The target was a bacterial protein annotated as histidyl-tRNA synthetase, though the sequence used may cover only one domain. Its binding site spread across helices, strands and loops, mixing hydrophobic patches with charged side chains.

Target sequence: MKYQLLTKEQFEELHIEFANFLASQQIDKKQWEEIKMNNPEAAQEEMNIFSDLIWEKVLDKTSYIEHYSEKDLNLFKCNAEHMERILVKVEKENFNFLNKEDFNWFMDHTNDKSVSFLRGKKPYASEKNTEIFDLIQKGGIISKGTLFEAIIKIL

The starting design was a 65-residue minibinder with two helices joined by a long loop.

Starting sequence: DEDLEDELIRRLTRASRKNHDLDPDDDEDYGEEFWKFEAKFDDGDSGLLNRLFQESWEEYMEQAR

Here is the predicted structure of the unmutated complex.
């Protein structure tokens, strides 16, 4: 497998897409139930292939990732050849980006001397989609990039 | 149809959840450009950025545990 098997909950949410995937191989619902019962290894392989196809589709459409931690806010733009990053740090004792009151303070004090914005870019070290997948596994969320582009525009 | 696909993408990323600090060694690969906002946001610019930060934070918190 290239990425990760979808969870049971993810398969249930994608049951129409999975049915279409099986139908493209001329497997209907009744045949699928028989495969699961009679050949569990073949069923597992279908689920593995579908999972990688879904991840590849998601990652191919991913242009921006946002990642919050206690210490840092990271905004990524996933270009074809390189990743751009905006890193936001607040050098204030016990500051936590995940805390609502601290984040409200940050929004009201973006010009404060304790607030730093850093920007950089790098080419992908391996495959683009593998690096995006790694960010998602670390708690990155896919975004539309409105915040990233608004910050860049002010520069 | 595209809105439904966006919702599925959002749910897929939610299920992959464990929040980790990013590796500080990766910071060195980006180079360091220190950039600060200008001392003055006018009222319009501050309002827009605050809405965008608020929306980003709320979206993240909705997807977090």
């Amino acid at each position: 497998m290239k990425y990760q098997l979808l969870t049971k909950e993810q398969f249930e949410e994608l049951h129409i897409e999975f049915a279409n995937f099986l139908a493209s191989q001329q497997i209907d619902k009744k045949q699928w139930e028989e495969i699961k019962m009679n050949n569990p290894e073949a069923a597992q392989e279908e689920m593995n292939i579908f999972s990688d196809l879904i991840w590849e589709k998601v990652l191919d459409k991913t242009s921006y990732i946002e990642h919050y931690s206690e210490k840092d806010l990271n905004l990524f733009k996933c270009n074809a050849e390189h990743m751009e990053r905006i890193l936001v740090k607040v050098e204030k004792e016990n500051f936590n980006f995940l805390n609502k009151e601290d984040f409200n303070w940050f929004m009201d004090h973006t010009n404060d001397k304790s607030v730093s914005f850093l920007r950089g870019k790098k080419p992908y070290a391996s495959e683009k989609n593998t690096e995006i997948f790694d960010l998602i596994q670390k708690g990155g969320i896919i975004s539309k990039g409105t915040l990233f582009e608004a910050i860049i525009k002010i520069l | 149809d595209e809105d439904l696909e966006d919702e599925l993408i959002r749910r897929l990323t939610r299920a992959s959840r464990k929040n980790h600090d990013l590796d500080p060694d990766d910071d060195e690969d980006y180079g360091e450009e220190f950039w600060k906002f200008e001392a003055k946001f006018d009222d319009g610019d501050s309002g827009l950025l605050n809405r965008l930060f608020q929306e980003s934070w709320e979206e993240y918190m909705e997807q977090a545990r």

Each variant was made from the best design so far, called the parent. All structures and binding changes came from a model's prediction of each interface, not from measurements.

## Variant 1: L52Y and Y60H

In the binder's second helix, Leu52 touched target Thr146 and Leu147, while Tyr60 met target Tyr68, Leu98 and Ile141. With L52Y and Y60H, predicted binding was essentially unchanged, and the parent stayed. The new tyrosine also reached target Ala150, but the histidine lost Leu98 and a hydrogen bond to the Tyr68 backbone. Gain and loss may have cancelled.

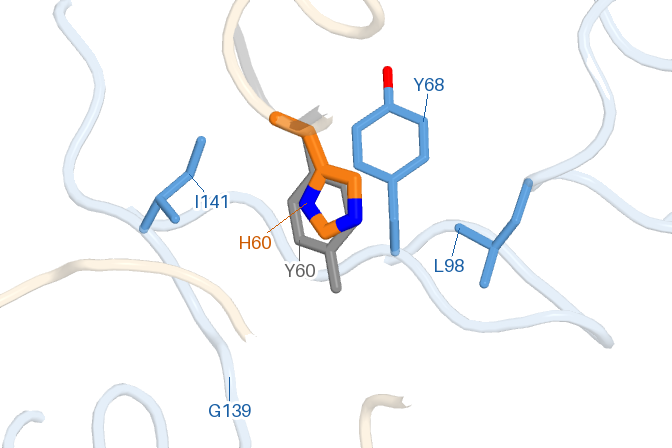
Y60H, with the old side chain gray, the new one orange, and target Tyr68, Leu98, Gly139 and Ile141 blue. In every panel, a dashed line is a polar contact in that particular model; the text counts only contacts that most of the models share.

## Variant 2: L12Y, K18W and F34R

Leu12, in the binder's first helix, rested on target Val58. In the loop, Lys18 grazed target Gln137 to Gly139, and Phe34 touched target Leu118. The variant was predicted to bind about as well as the parent and was not kept. The tyrosine moved to target Glu9 and Gln10, the tryptophan found no lasting partner, and the arginine retained Leu118, suggesting that contact needed no ring.

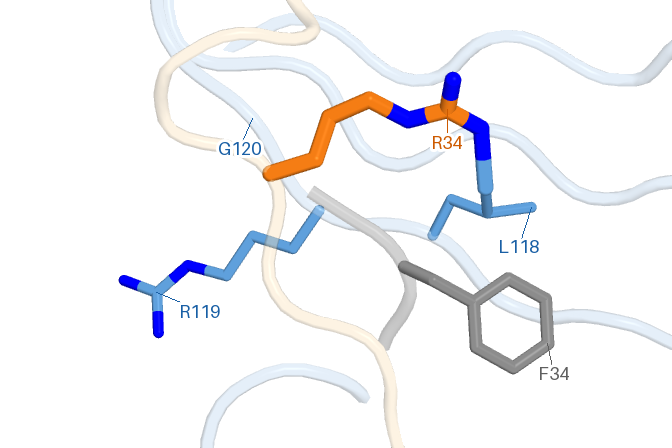
F34R beside target Leu118, Arg119 and Gly120.

## Variant 3: F41L and S56T

The binder's loop residue Phe41 lay against target Thr110 and Ile154, and its second-helix Ser56 hydrogen-bonded to target Glu66 and Tyr68. The pair of edits was computed to be unfavorable and was dropped. The binder could not be placed reliably, so any reason is tentative, but threonine's extra methyl may have crowded the serine's polar site.

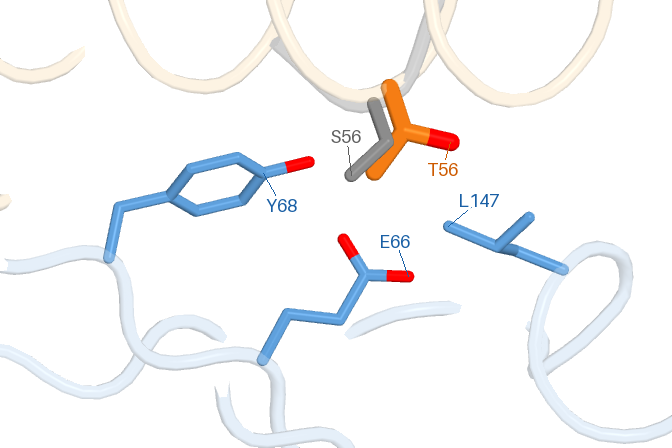
S56T with target Glu66, Tyr68 and Leu147.

## Variant 4: D23S, E33W and F37K

Within the binder's loop, Asp23 had no stable contact, Glu33 brushed target Arg119, and Phe37 sat on target Phe117 and Ile151. Predicted binding improved, and all three edits were carried forward.

The pose shifted, with Trp33 lying across target Phe76, Met83 to Arg85, and Gly120 to Lys122. Binder Lys37 touched target Leu118, while Ser23 stayed free. Binder Phe34 gained a backbone hydrogen bond with target Lys121, and Trp35 reached target Arg85 and Leu87, although binder Asn19 and His20 lost hydrogen bonds. The broad indole ring plausibly anchored the loop on the target's strands, but it was never tested alone.

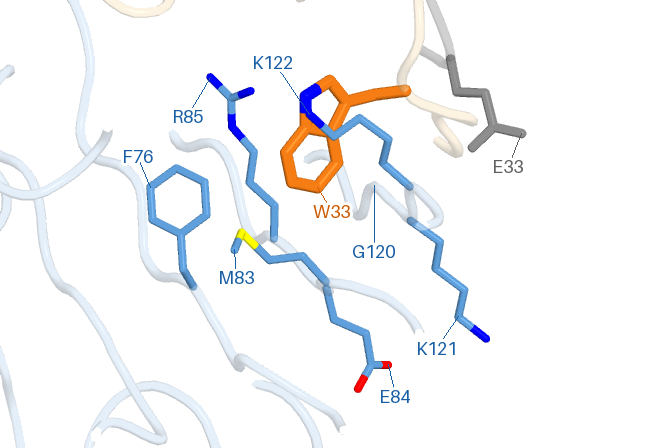
E33W among target Phe76, Met83 to Arg85, and Gly120 to Lys122.

## Variant 5: D29N and F41Y

Binder loop residue Asp29 had no regular partner, while Phe41 now touched target Thr110, Phe117, Ile154 and Leu155. These edits left predicted binding about the same and were set aside. The asparagine only skimmed target Lys138. The tyrosine kept the same packing, apparently finding room for its hydroxyl, though a backbone hydrogen bond to target Asn111 disappeared.

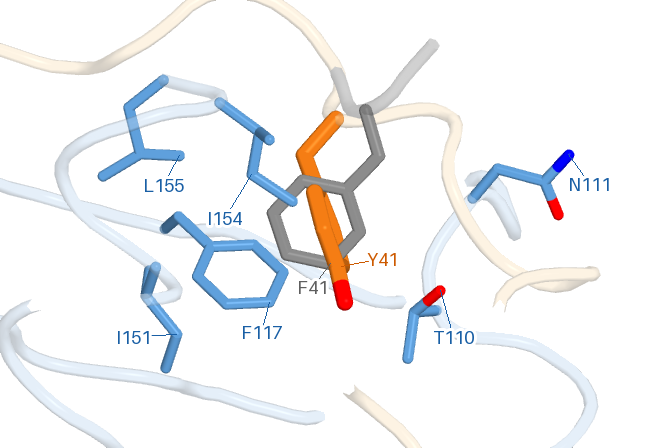
F41Y near target Thr110, Phe117, Ile154 and Leu155.

## Variant 6: L4A and A39S

Neither Leu4, near the binder's N-terminus, nor Ala39, in its long loop, consistently touched the target. The edits were computed to be neutral and were not retained. Both new residues also lacked steady contacts, which probably explains the result despite some added contacts along the first helix.

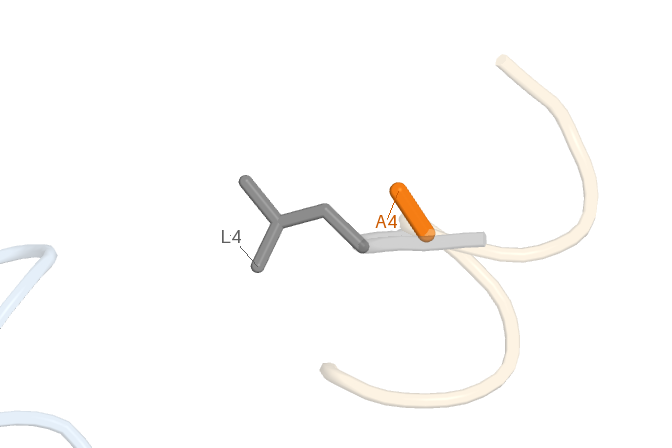
L4A, with no target residue close enough to be drawn.

## Variant 7: L12I and Q54M

Binder Leu12 leaned on target Trp55 and Val58, and second-helix Gln54 on target Met107. Predicted binding hardly moved, so the parent remained. The isoleucine kept Trp55 and traded Val58 for target Gln10 and Ile54, while the methionine stayed on Met107. Similarly sized side chains seemed to do similar work.

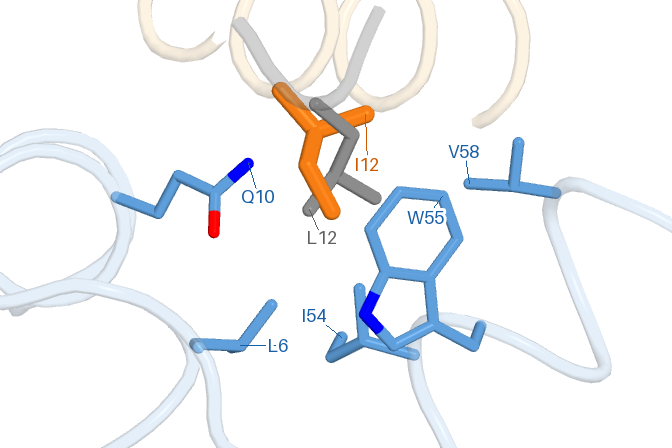
L12I with target Leu6, Gln10, Ile54, Trp55 and Val58.

## Variant 8: L8Y, Q54W and Y60L

In the binder's helices, Leu8 touched target Leu14, Ile54 and Val58, and Gln54 touched target Met107. Binder Tyr60 contacted target His67, Tyr68 and Ile141 and hydrogen-bonded to the target backbone at Tyr68 and Gly139. This variant was predicted to bind far worse and was discarded. No dependable pose emerged. Losing Tyr60's hydroxyl or adding bulk at the other positions could have contributed.

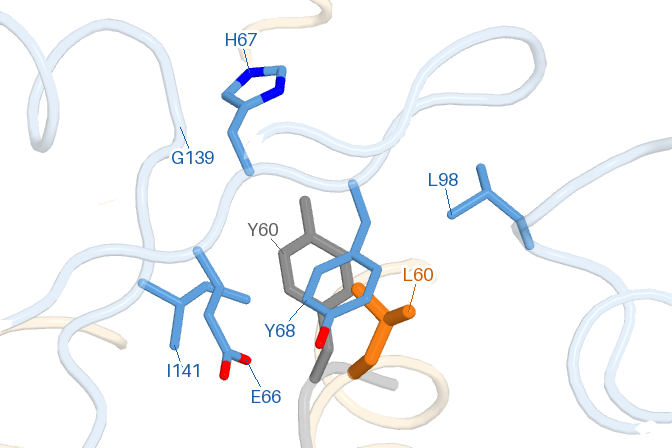
Y60L near target His67, Tyr68, Gly139 and Ile141.

## Variant 9: L12I and F34Y

Binder Leu12, on target Trp55 and Val58, was edited again, now alongside Phe34, which touched target Pro123 and paired with the Lys121 backbone. Predicted binding was effectively unchanged, and neither edit was kept. The isoleucine added target Gln10 and Ile54. The tyrosine preserved both of the phenylalanine's interactions, presumably because its hydroxyl disturbed neither.

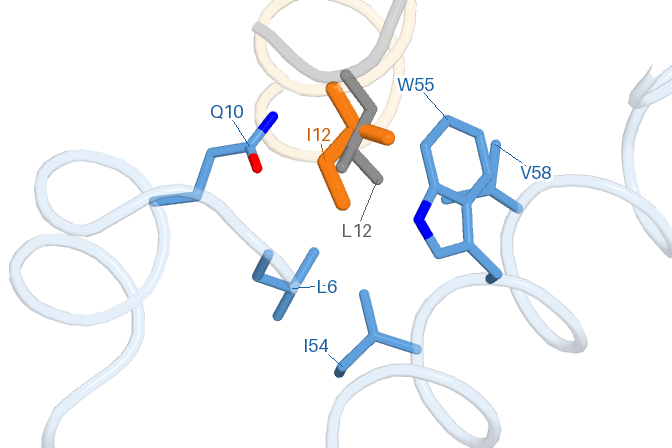
L12I beside target Leu6, Gln10, Ile54, Trp55 and Val58.

## Variant 10: E32D, S56P and Q63E

The binder's loop Glu32 grazed target Lys122. In its second helix, Ser56 bonded to target Glu66 and Tyr68, and Gln63 touched target Ile141. The combination was computed to be strongly unfavorable and was dropped. With no trustworthy pose, proline is only a suspect, but it removes the serine hydroxyl and tends to break helices.

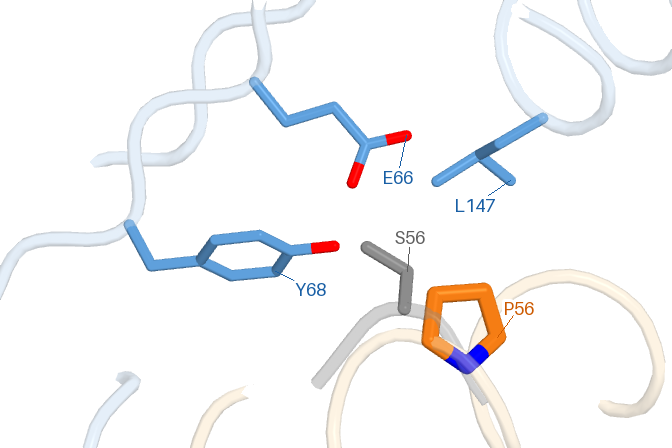
S56P with target Glu66, Tyr68 and Leu147.

## Variant 11: L49R and Q54H

Along the binder's second helix, Leu49 met target Ala150 and Gln54 met target Met107. Predicted binding was greatly reduced, and the parent stayed. The binder's placement became uncertain. A charged arginine may have suited this hydrophobic surface poorly, though the histidine could also have mattered.

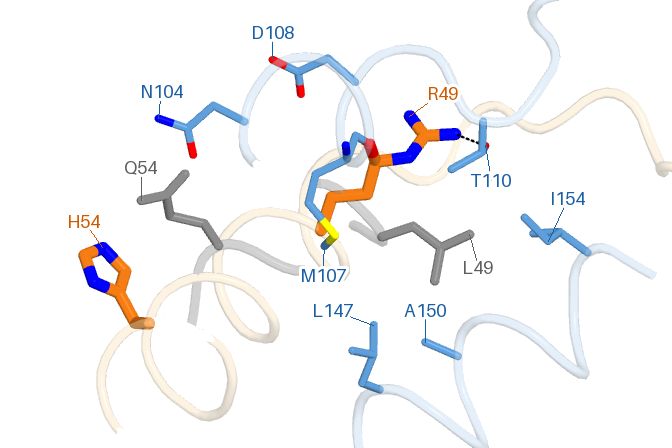
L49R and Q54H near target Met107, Leu147, Ala150 and Ile154.

## Variant 12: E38M and S56E

Binder loop residue Glu38 paired its backbone with target Phe117 and touched target Leu155, while Ser56 bonded to target Glu66 and Tyr68. The variant was predicted to bind much worse and was rejected. It had no reliable pose, but a longer, negative side chain beside target Glu66 could cause both crowding and repulsion.

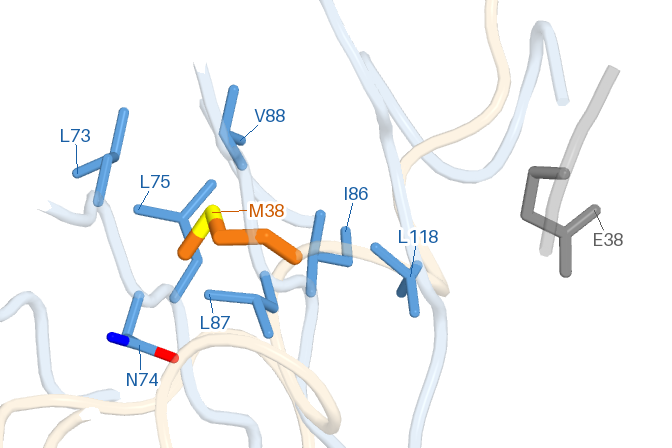
E38M with target Leu73, Leu75, Leu87 and Leu118.

## Variant 13: K40E and D45P

In the binder's loop, Lys40 only brushed target Asn111, and Asp45 had no steady contact. Predicted binding was sharply reduced, so both edits were dropped. No convincing pose was found, and the sparse original contacts do not explain the loss. The charge reversal or proline's rigidity may have altered the loop.

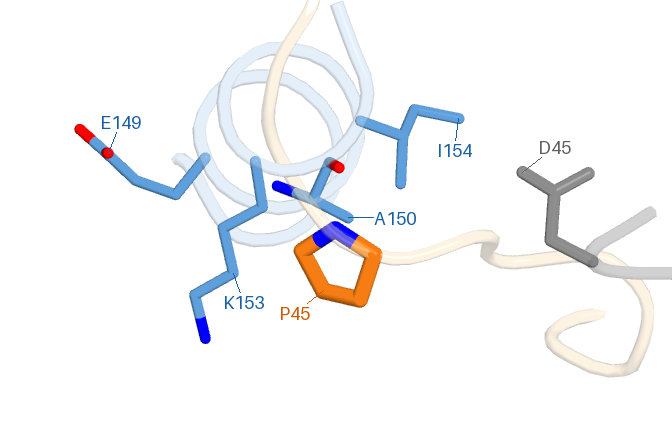
D45P near target Glu149, Ala150, Lys153 and Ile154.

## Variant 14: L22Q and D45I

Also in the binder's loop, Leu22 rested against target Lys138, while Asp45 was unengaged. These edits were computed to be roughly neutral and were left behind. The glutamine kept Lys138 and added a backbone hydrogen bond to target His67, and the isoleucine just reached target Thr110. Position 45 apparently did not require aspartate.

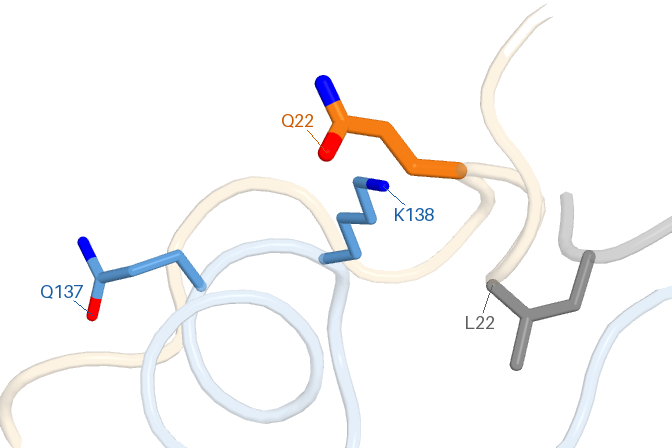
L22Q beside target Gln137 and Lys138.

## Variant 15: K36D and F41L

Binder loop residue Lys36 paired its backbone with target Arg119, and Phe41 sat among target Thr110, Phe117, Ile154 and Leu155. This variant was predicted to bind better and became the parent.

Both positions kept their contacts. Nearby, binder Glu38 left target Leu155 for Ser116, and the backbone bond with target Phe117 passed to binder Ala39. Aspartate may have suited the positive Arg119 better than lysine did, or the smaller leucine may have let the loop settle. F41L's presence here also casts suspicion on S56T in variant 3, although the parent differed.

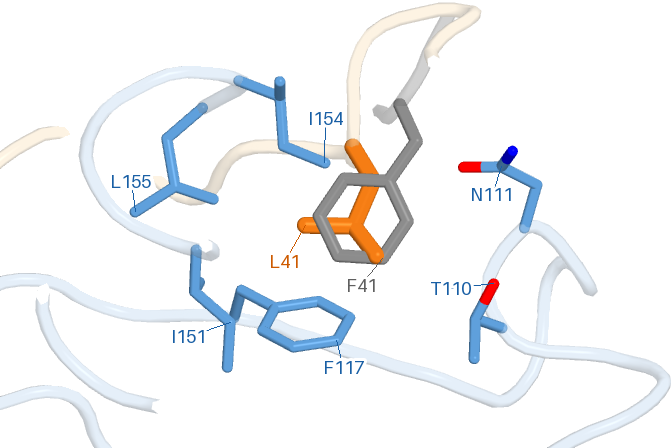
F41L among target Thr110, Phe117, Ile154 and Leu155.

## Variant 16: L8F and D42K

The binder's first-helix Leu8 touched target Ile54 and Val58, while its loop Asp42 met target Ile154 through packing and a backbone hydrogen bond. Predicted binding improved greatly, and both edits were carried forward.

The phenylalanine left Val58 and spread over target Gln10, Glu13, Leu14 and Ile54. The lysine retained both Ile154 interactions and added target Leu155. Elsewhere, binder Ser16 reached target Trp55 and binder Lys18 paired with target Gln137, though binder Asp29 lost a salt bridge to target Lys122. The wider ring and longer lysine chain probably improved packing, but their shares cannot be separated.

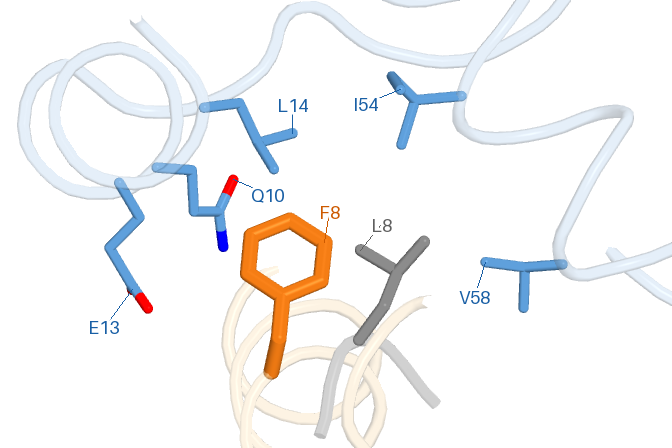
L8F with target Gln10, Glu13, Leu14, Ile54 and Val58.

## Variant 17: Y60M and Q63L

Binder Tyr60 touched target Tyr68, Leu98 and Ile141 and hydrogen-bonded to the Tyr68 backbone. Binder Gln63 also touched Ile141. The edits were computed to be unfavorable and were not kept. Both replacements held the same packing partners, but methionine lacked the hydrogen bond. That loss may have contributed, though variant 1 tolerated it in another setting, with an aromatic histidine there.

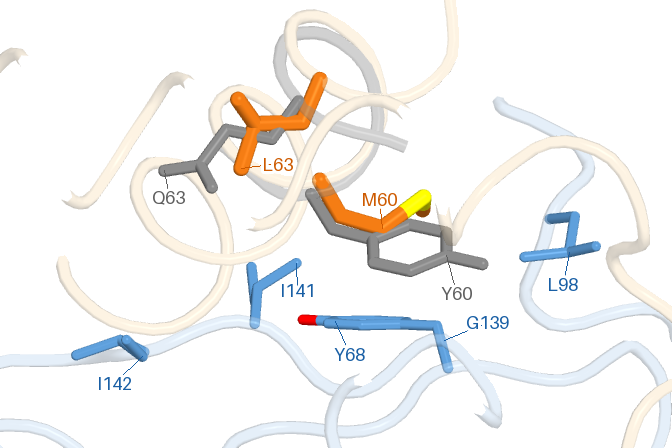
Y60M and Q63L near target Tyr68, Leu98 and Ile141.

## The final design

Variant 16 was the best overall, predicted to bind far better than the start through a confidently modelled interface. It carried L8F, D23S, E33W, K36D, F37K, F41L and D42K.

Final sequence: DEDLEDEFIRRLTRASRKNHDLSPDDDEDYGEWFWDKEAKLKDGDSGLLNRLFQESWEEYMEQAR

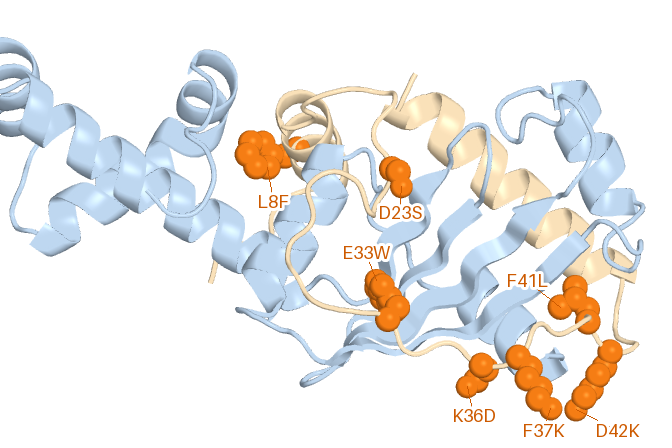
The final complex, with the target pale blue, the binder pale orange and the changed side chains as orange spheres.

The predictions favored hydrophobic side chains on the binder's first helix: phenylalanine at 8 against target Leu14 and Ile54, and leucine or isoleucine at 12 against target Trp55. In the loop, they favored tryptophans at 33 and 35 over the target's strands, backbone pairing through 34, 36 and 39, and leucine at 41 with lysine at 42 beside the target's C-terminus. These preferences came from grouped edits and modelled contacts.

On the second helix, the unedited Phe53 and Trp57 covered the hydrophobic patch around target Phe103. The predictions favored keeping a small serine at 56 to bond with target Glu66 and Tyr68, and an aromatic residue at 60. They disfavored every combination that replaced binder Ser56, removed the ring at 60, put arginine at 49, or paired a charge reversal at 40 with proline at 45.